Side-chain changes in a minibinder modelled against FKBP1A

The starting design was an 88-residue minibinder with three helices, modelled with the end of its second helix seated in a hydrophobic pocket of the peptidyl-prolyl cis-trans isomerase FKBP1A. All structures and outcomes here were computed, and none was confirmed by experiment.

Target sequence: MGVQVETISPGDGRTFPKRGQTCVVHYTGMLEDGKKFDSSRDRNKPFKFVLGKQEVIRGWEEGVAQMSVGQRAKLTISPDYAYGATGHPGIIPPNATLIFDVELLKLE

Starting binder: NREQEERERKMRKIIRKLERSVEQLRELEESGESSEEVKKEAREVMSILRQYLIIFADRAVKNPELKQRYRDLLAEGAALAKRVLERQ

Here is the predicted structure of the unmutated complex.
Amino acid sequence: MGVQVETISPGDGRTFPKRGQTCVVHYTGMLEDGKKFDSSRDRNKPFKFVLGKQEVIRGWEEGVAQMSVGQRAKLTISPDYAYGATGHPGIIPPNATLIFDVELLKLE
Amino acid sequence: NREQEERERKMRKIIRKLERSVEQLRELEESGESSEEVKKEAREVMSILRQYLIIFADRAVKNPELKQRYRDLLAEGAALAKRVLERQ
């Protein structure tokens, strides 16, 4: 129910994103069975979003806010914090739990 | 309101990018080619499409026409890519 954040590599432990800041991340998104559906690392381009603007799914809004700069974490996101019962046909199944490997590179 | 207008403007930009990506996939599908180069191109275009799932949660935009167009484009792109990638 919601998002679980499990540290893969620690961050600085003191610099956390605030609402209105731009988060610069690398991520890999996987279905619960481990099948990758997307990755910024494959594009060799970090992904940027502004925290608190609903630019990303709720699991990211709440999960990345808990990460400090430099941290790499596994975010396990329940369907209601992702794409719900509808999903996106052909891409995300209905009621999918999503797993993201997210690294918070910096804040801008 | 200003924040909603900005979200709709961003959604329209995303829709235009999705339209270009879907057209590219349509061309690959219509070509009938099954080379690894064509399949690699389809995977790269599909990666662009999937990025938009994360970037812009459709729940943030209230306009039903924009939401429907966005969802239709993603579904069409996924179907086209699947046909190209599964070609023998």

Binder Ile54 sat among the target's Tyr27, Phe47, Trp60 and Phe100, while its neighbour Leu53 lay against target Tyr83, His88, Ile91 and Ile92. Further back along helix 2, Arg50 and Gln51 met a polar rim formed by the target's Asp38 and Arg43. Helix 3 covered the target loop from His88 to Ile91, and on helix 1, Glu3 and Lys10 formed salt bridges with target Lys53 and Glu55. Each step was made on the best design so far, called the baseline, and compared with it.

Step 1, R50I on helix 2, was predicted to be neutral and was not kept. Binder Arg50 had hydrogen-bonded to the backbone of target Phe37 and rested against Asp38 and Ile91. Isoleucine gave up the hydrogen bond but preserved the packing, which suggests that the bond was dispensable.

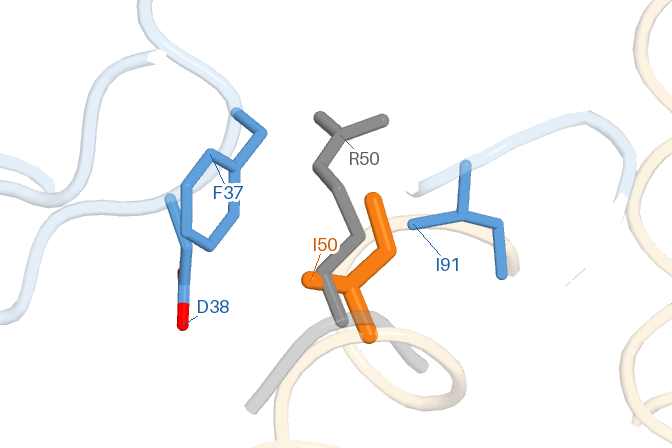
R50I beside target Phe37, Asp38 and Ile91, with the old side chain in gray, the new one in orange and target residues in blue. Dashes in these pictures mark polar contacts in a single prediction; the text follows the consensus of the predictions, so the two can differ.

Step 2, K10R on helix 1, ranked level with the baseline, which stayed in place. The lysine's salt bridge to target Glu55 disappeared, and the arginine only grazed Lys53 and Glu55. A new hydrogen bond from binder Arg7 to target Gln54 may have made up the difference.

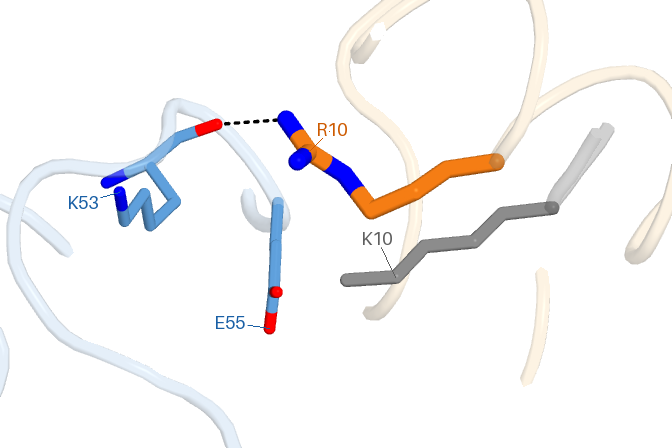
K10R near the target's Lys53 and Glu55.

Step 3, E3Y+R7I+Q51N, gave a large predicted loss and was discarded. Binder Glu3 had paired with target Lys53, binder Arg7 had lain at the fringe of the interface, and binder Gln51 had hydrogen-bonded to target Arg43. The variant could not be placed reliably on the target. Disturbing polar contacts on two helices at once may have been responsible, but no single mutation could be blamed.

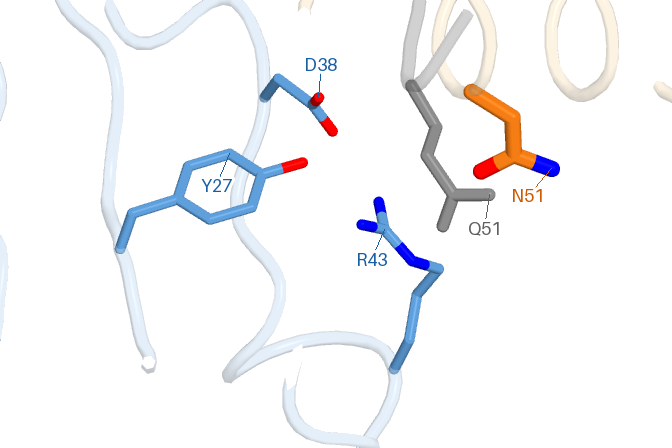
Q51N with target Tyr27, Asp38 and Arg43.

Step 4, E3L, ranked lower and was dropped. Leucine could not replace the glutamate's salt bridge to target Lys53 and hardly reached that residue. Binder Arg50 and Ala78 also lost their packing with target Ile91 and Gly90, respectively. A negative charge near the start of helix 1 therefore seemed to help hold the binder in position.

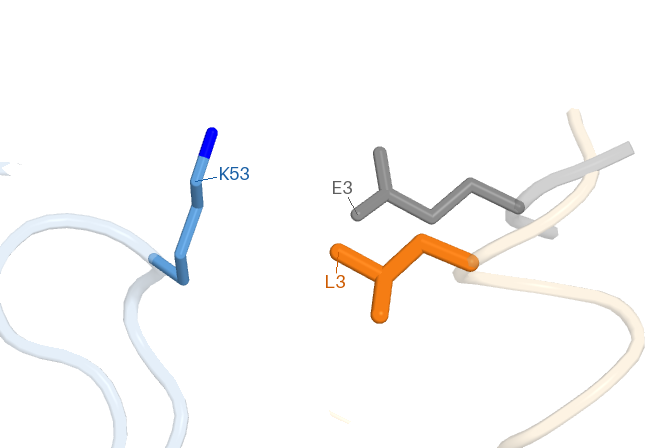
E3L beside target Lys53, with the old binder superimposed on the new pose.

Step 5, K10R+S47T+L53K, was predicted to be strongly deleterious and was rejected. Binder Ser47 had only skirted the polar rim, whereas Leu53 had nestled against target Tyr83, His88, Ile91 and Ile92. No dependable model of the new complex emerged. A charge in that largely nonpolar patch is a plausible cause, and K10R alone had been neutral, but the effects of L53K and S47T were not separated.

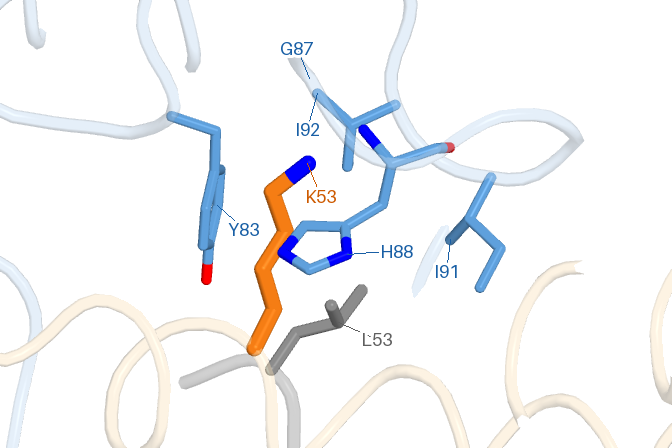
L53K among target Tyr83, His88, Ile91 and Ile92, with the variant laid onto the earlier design's pose.

Step 6, I54V, left the ranking about unchanged, so isoleucine stayed. The smaller valine still touched target Phe47, Trp60 and Phe100, although the contact with Tyr27 and the hydrogen bond from the binder backbone to target Tyr83 were lost. The aromatic pocket apparently tolerated a slightly shorter branched, nonpolar side chain.

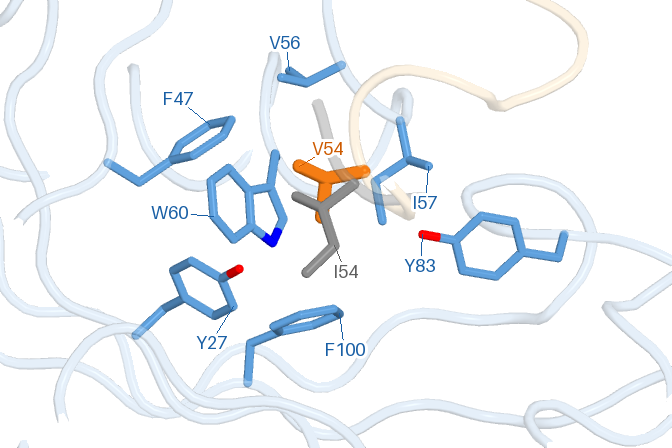
I54V surrounded by target residues including Tyr27, Phe47, Trp60, Tyr83 and Phe100.

Step 7, A60F in the loop after helix 2, brought a predicted gain and became the baseline. Alanine had scarcely reached target Gln54, while phenylalanine lay against both Gln54 and Glu55. Nearby, binder Phe56 took over from Ala57 in contacting target Ile57, and binder Ile55 came away from target Phe47. The benefit probably came from a longer side chain covering surface that alanine had left open.

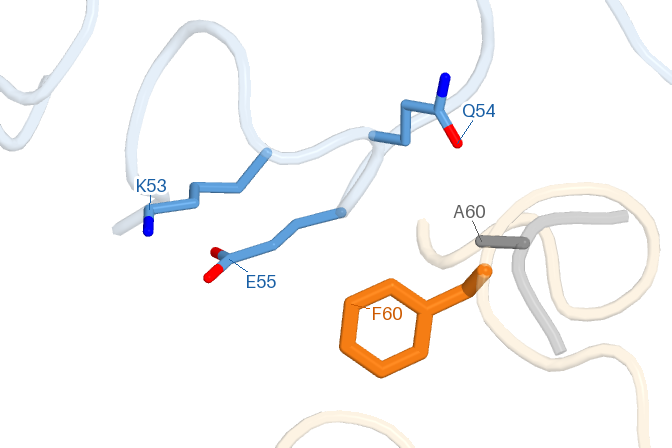
A60F next to target Lys53, Gln54 and Glu55.

Step 8, Q51E+L53M+I55A, was predicted to stabilize the complex greatly, and all three helix 2 mutations were carried forward. In the baseline, Gln51 had simply leaned on target Arg43. Glutamate formed salt bridges with both Arg43 and Lys45 and also touched Phe47, placing a negative charge at a basic part of the target's rim. The flexible Met53 retained the leucine's contacts with target Phe37, His88 and Ile91 and added packing with Tyr83 and Ile92. Ala55 settled against target Phe47, which the bulkier isoleucine had no longer been touching.

The surroundings adjusted too: binder Ala57 gained contact with target Val56 and Ile57 as binder Ile54 and Phe56 lost their contacts there. Charge pairing and a closer fit could both have contributed, and this step did not separate them.

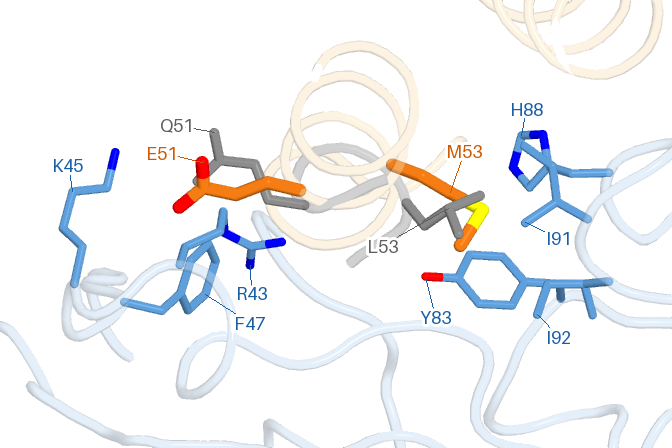
L53M and Q51E with target Arg43, Lys45, Phe47, Tyr83, His88, Ile91 and Ile92.

Step 9, R7Q+R71T+A78Y, ranked far lower and was set aside. Gln7 kept the arginine's hydrogen bond to target Gln54 but not the one to the Lys53 backbone. On helix 3, Arg71 had lain along target Thr86 and His88 and bonded to the Gly87 backbone, whereas threonine merely brushed Pro89. Tyr78 touched target Ile91 but lacked the alanine's contact with Gly90. A poorer fit along this target loop was a likely cause, though each mutation's share was unknown.

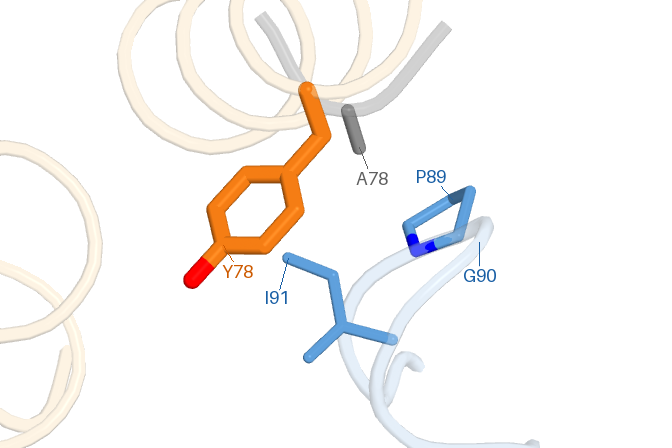
A78Y at the target's Pro89, Gly90 and Ile91.

Step 10, A57D in the binder loop, produced a large predicted loss and was not retained. Ala57 had made a backbone-to-backbone hydrogen bond with target Glu55 and fitted against Val56 and Ile57. Aspartate kept only glancing contacts, probably because a carboxylate suited neither those nonpolar residues nor the nearby glutamate. New hydrogen bonds from binder Arg59 to the target backbone at Asp80 and Ala82 did not compensate.

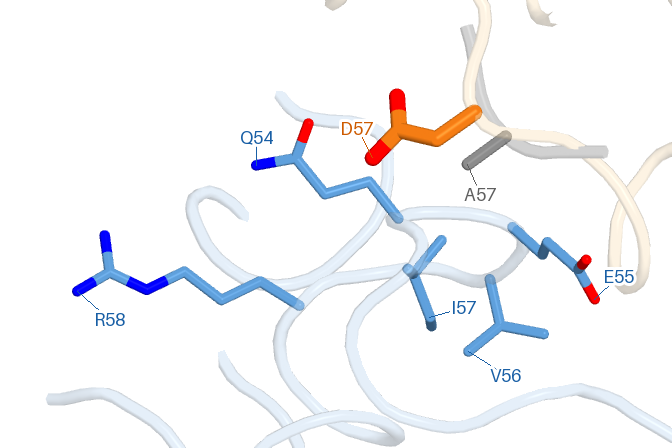
A57D alongside the target segment from Gln54 to Arg58.

Step 11, A55L, was predicted to destabilize the complex severely, and alanine was kept. Both side chains contacted target Phe47, but with leucine, binder Ser47 lost its backbone hydrogen bond to target Arg43, and binder Arg71 let go of target Gly87 and His88. These distant losses suggest that extra bulk at position 55 changed how the whole binder sat.

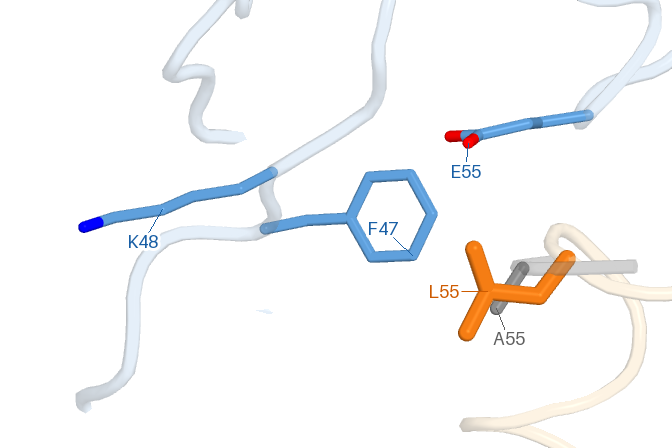
A55L with target Phe47, Lys48 and Glu55.

Step 12, Y70T on helix 3, ranked below the baseline and was dropped. The tyrosine had rested on target His88, while threonine made no lasting contact with the target. Binder Arg71 also slipped off His88, and binder Ala78 off target Ile91. The large ring appeared to bridge a gap that threonine could not span.

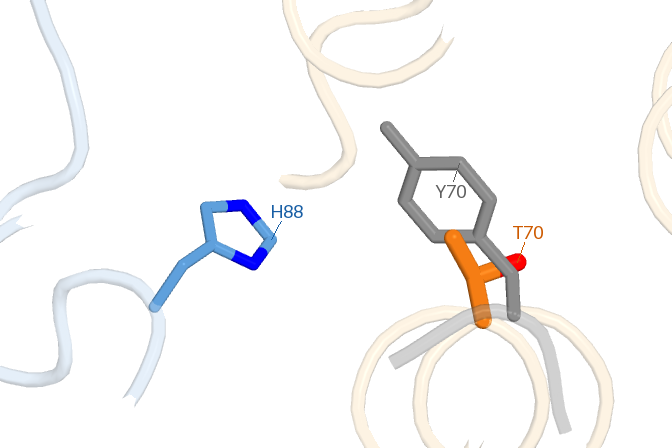
Y70T and the target's His88.

Step 13, L74V, also on helix 3, was predicted to be highly deleterious and was discarded. Valine preserved the leucine's contact with target His88 and added Pro89, so the local contacts did not explain the result. Elsewhere, binder Met46 left target Ile91, and binder Arg7 and Ser47 lost hydrogen bonds with target Lys53 and Arg43. The shorter side chain may have shifted the binder as a whole.

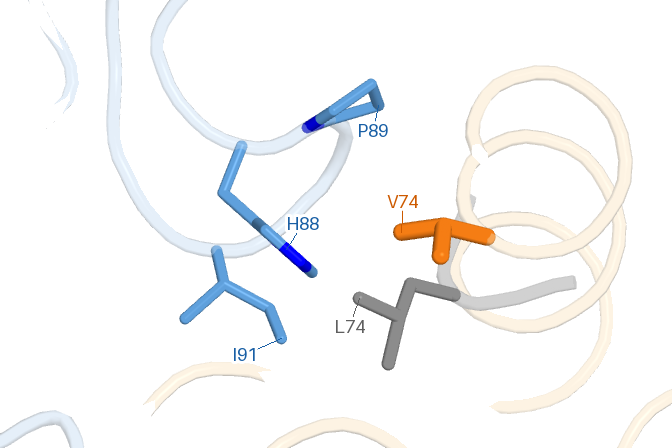
L74V near target His88, Pro89 and Ile91.

Step 14, I54S+A57D+Y70N, ranked far below the baseline and was rejected. It put polar side chains where the binder had packed into the aromatic pocket, against target Val56 and Ile57, and on target His88. The variant's placement was too uncertain for its contacts to be read. Since A57D alone had caused a large predicted loss, the cost of the other two mutations remained unknown.

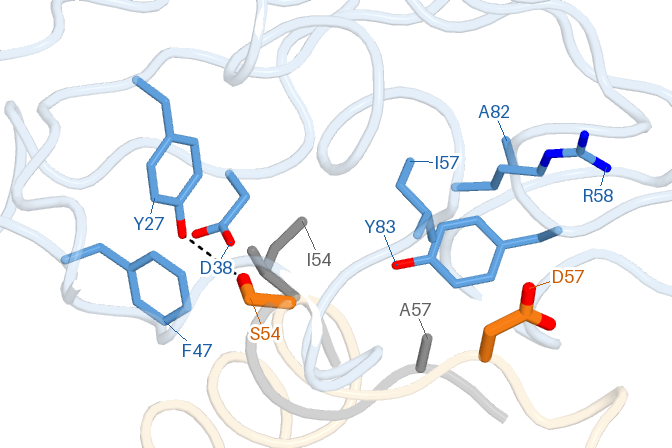
I54S and A57D with target residues including Tyr27, Phe47, Ile57, Arg58 and Tyr83.

Step 15, E51Y, led to a large predicted loss, and glutamate stayed. Binder Glu51 had paired with target Arg43 and Lys45, and with tyrosine there the binder found no convincing position. A bulky, uncharged ring could not form those salt bridges and may also have crowded the rim.

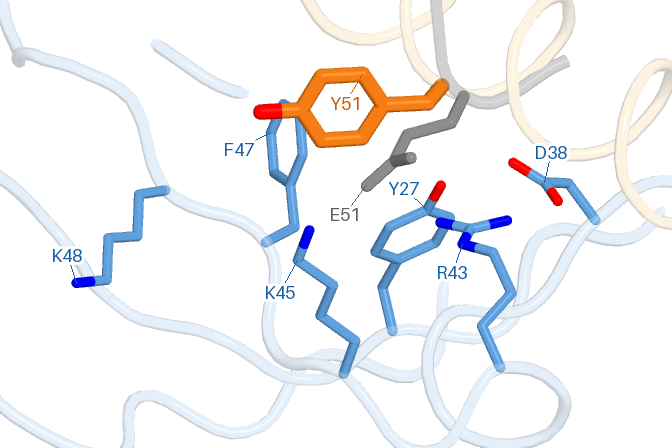
E51Y among target residues including Arg43, Lys45 and Phe47.

Step 16, R50Y, was predicted to be deleterious and was not adopted. Tyrosine packed against target Phe37, Asp38 and Ile91 but lacked the arginine's hydrogen bond to the Phe37 backbone, and binder Ala78 lost touch with target Gly90. Isoleucine had shed the same bond without penalty on an earlier baseline, so the ring's shape was perhaps the greater problem.

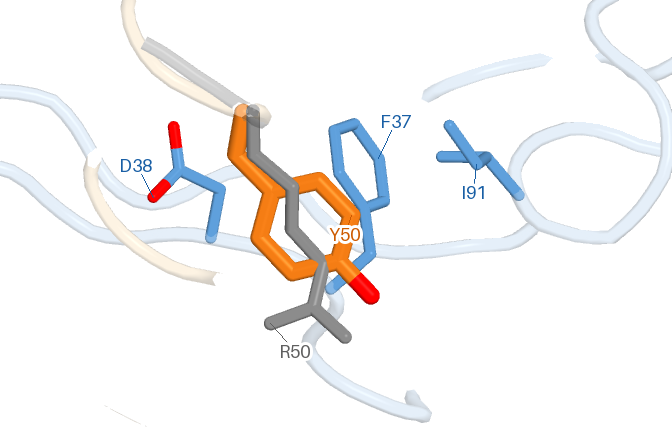
R50Y beside target Phe37, Asp38 and Ile91.

Step 17, E51H, ranked much lower, leaving the baseline as it was. Histidine still lay against target Arg43 and Phe47 and hydrogen-bonded to Arg43, but the salt bridges to Arg43 and Lys45 were gone. Binder Arg7, Ser47 and Phe60 lost contacts as well. Together with E51Y, this pointed to negative charge as the valuable property at position 51.

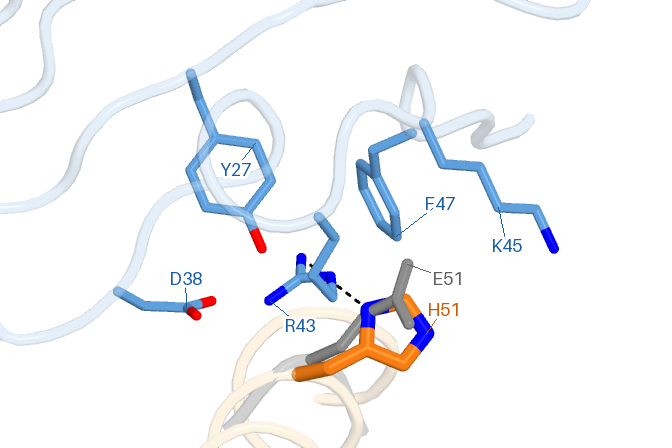
E51H with target Tyr27, Asp38, Arg43, Lys45 and Phe47.

Step 18, F60K, was predicted to be beneficial and was kept. In the baseline, binder Phe60 had rested on target Glu55, whereas lysine lay against Gln54. Binder Lys10 and Phe56 now packed against target Glu55, while binder Ala57 lost its contact with target Val56. Like phenylalanine, lysine reached further than alanine, and its flexible, charged chain may have better suited this polar edge, although it formed no salt bridge.

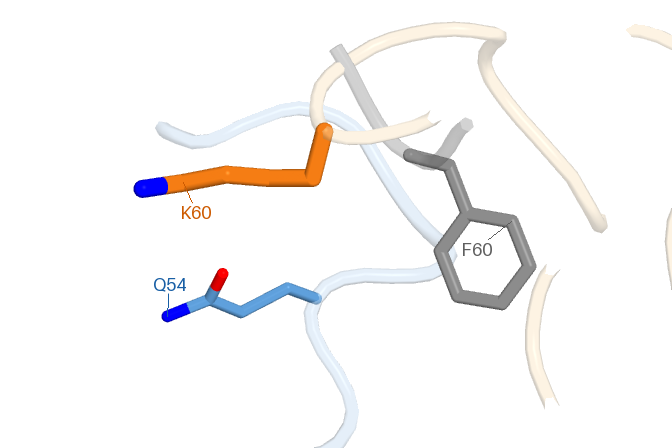
F60K beside target Gln54, with the old binder superimposed on the new pose.

The best design overall came from step 18 and differed from the start by Q51E+L53M+I55A+A60K. It ranked far higher than the starting design, and its interface was predicted with confidence.

Final binder: NREQEERERKMRKIIRKLERSVEQLRELEESGESSEEVKKEAREVMSILREYMIAFADRKVKNPELKQRYRDLLAEGAALAKRVLERQ

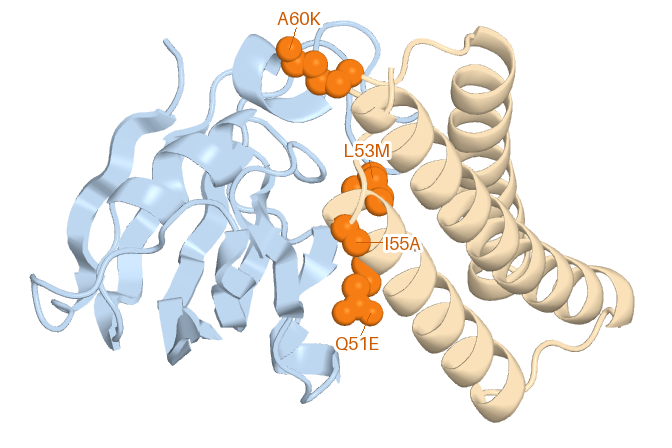
The whole final complex, with the target in pale blue, the binder in pale orange and the side chains that differ from the start as orange spheres.

Overall, the predictions favored a nonpolar core on helix 2 with matched charges around it. That meant isoleucine or valine at binder position 54 for the aromatic pocket, a hydrophobic chain such as methionine at 53, and glutamate at 51 facing target Arg43 and Lys45. Alanine suited positions 55 and 57, where the binder came close to the target. Along the target's His88 loop, the favored designs retained binder Tyr70 and Leu74, as well as Arg71 and Ala78, which were changed only in combination. At the edges, the predictions preferred glutamate at 3 and a long side chain at 60, lysine above phenylalanine, and they tolerated arginine at 10 and isoleucine at 50.

The changes to avoid, as modelled, were removing the negative charge at 51 or 3, adding bulk at 55, placing aspartate at 57 or tyrosine at 50, and shortening the side chains at 70 or 74. Charged or polar residues at 53 and 54 also looked unfavorable, though that evidence came only from combined mutations.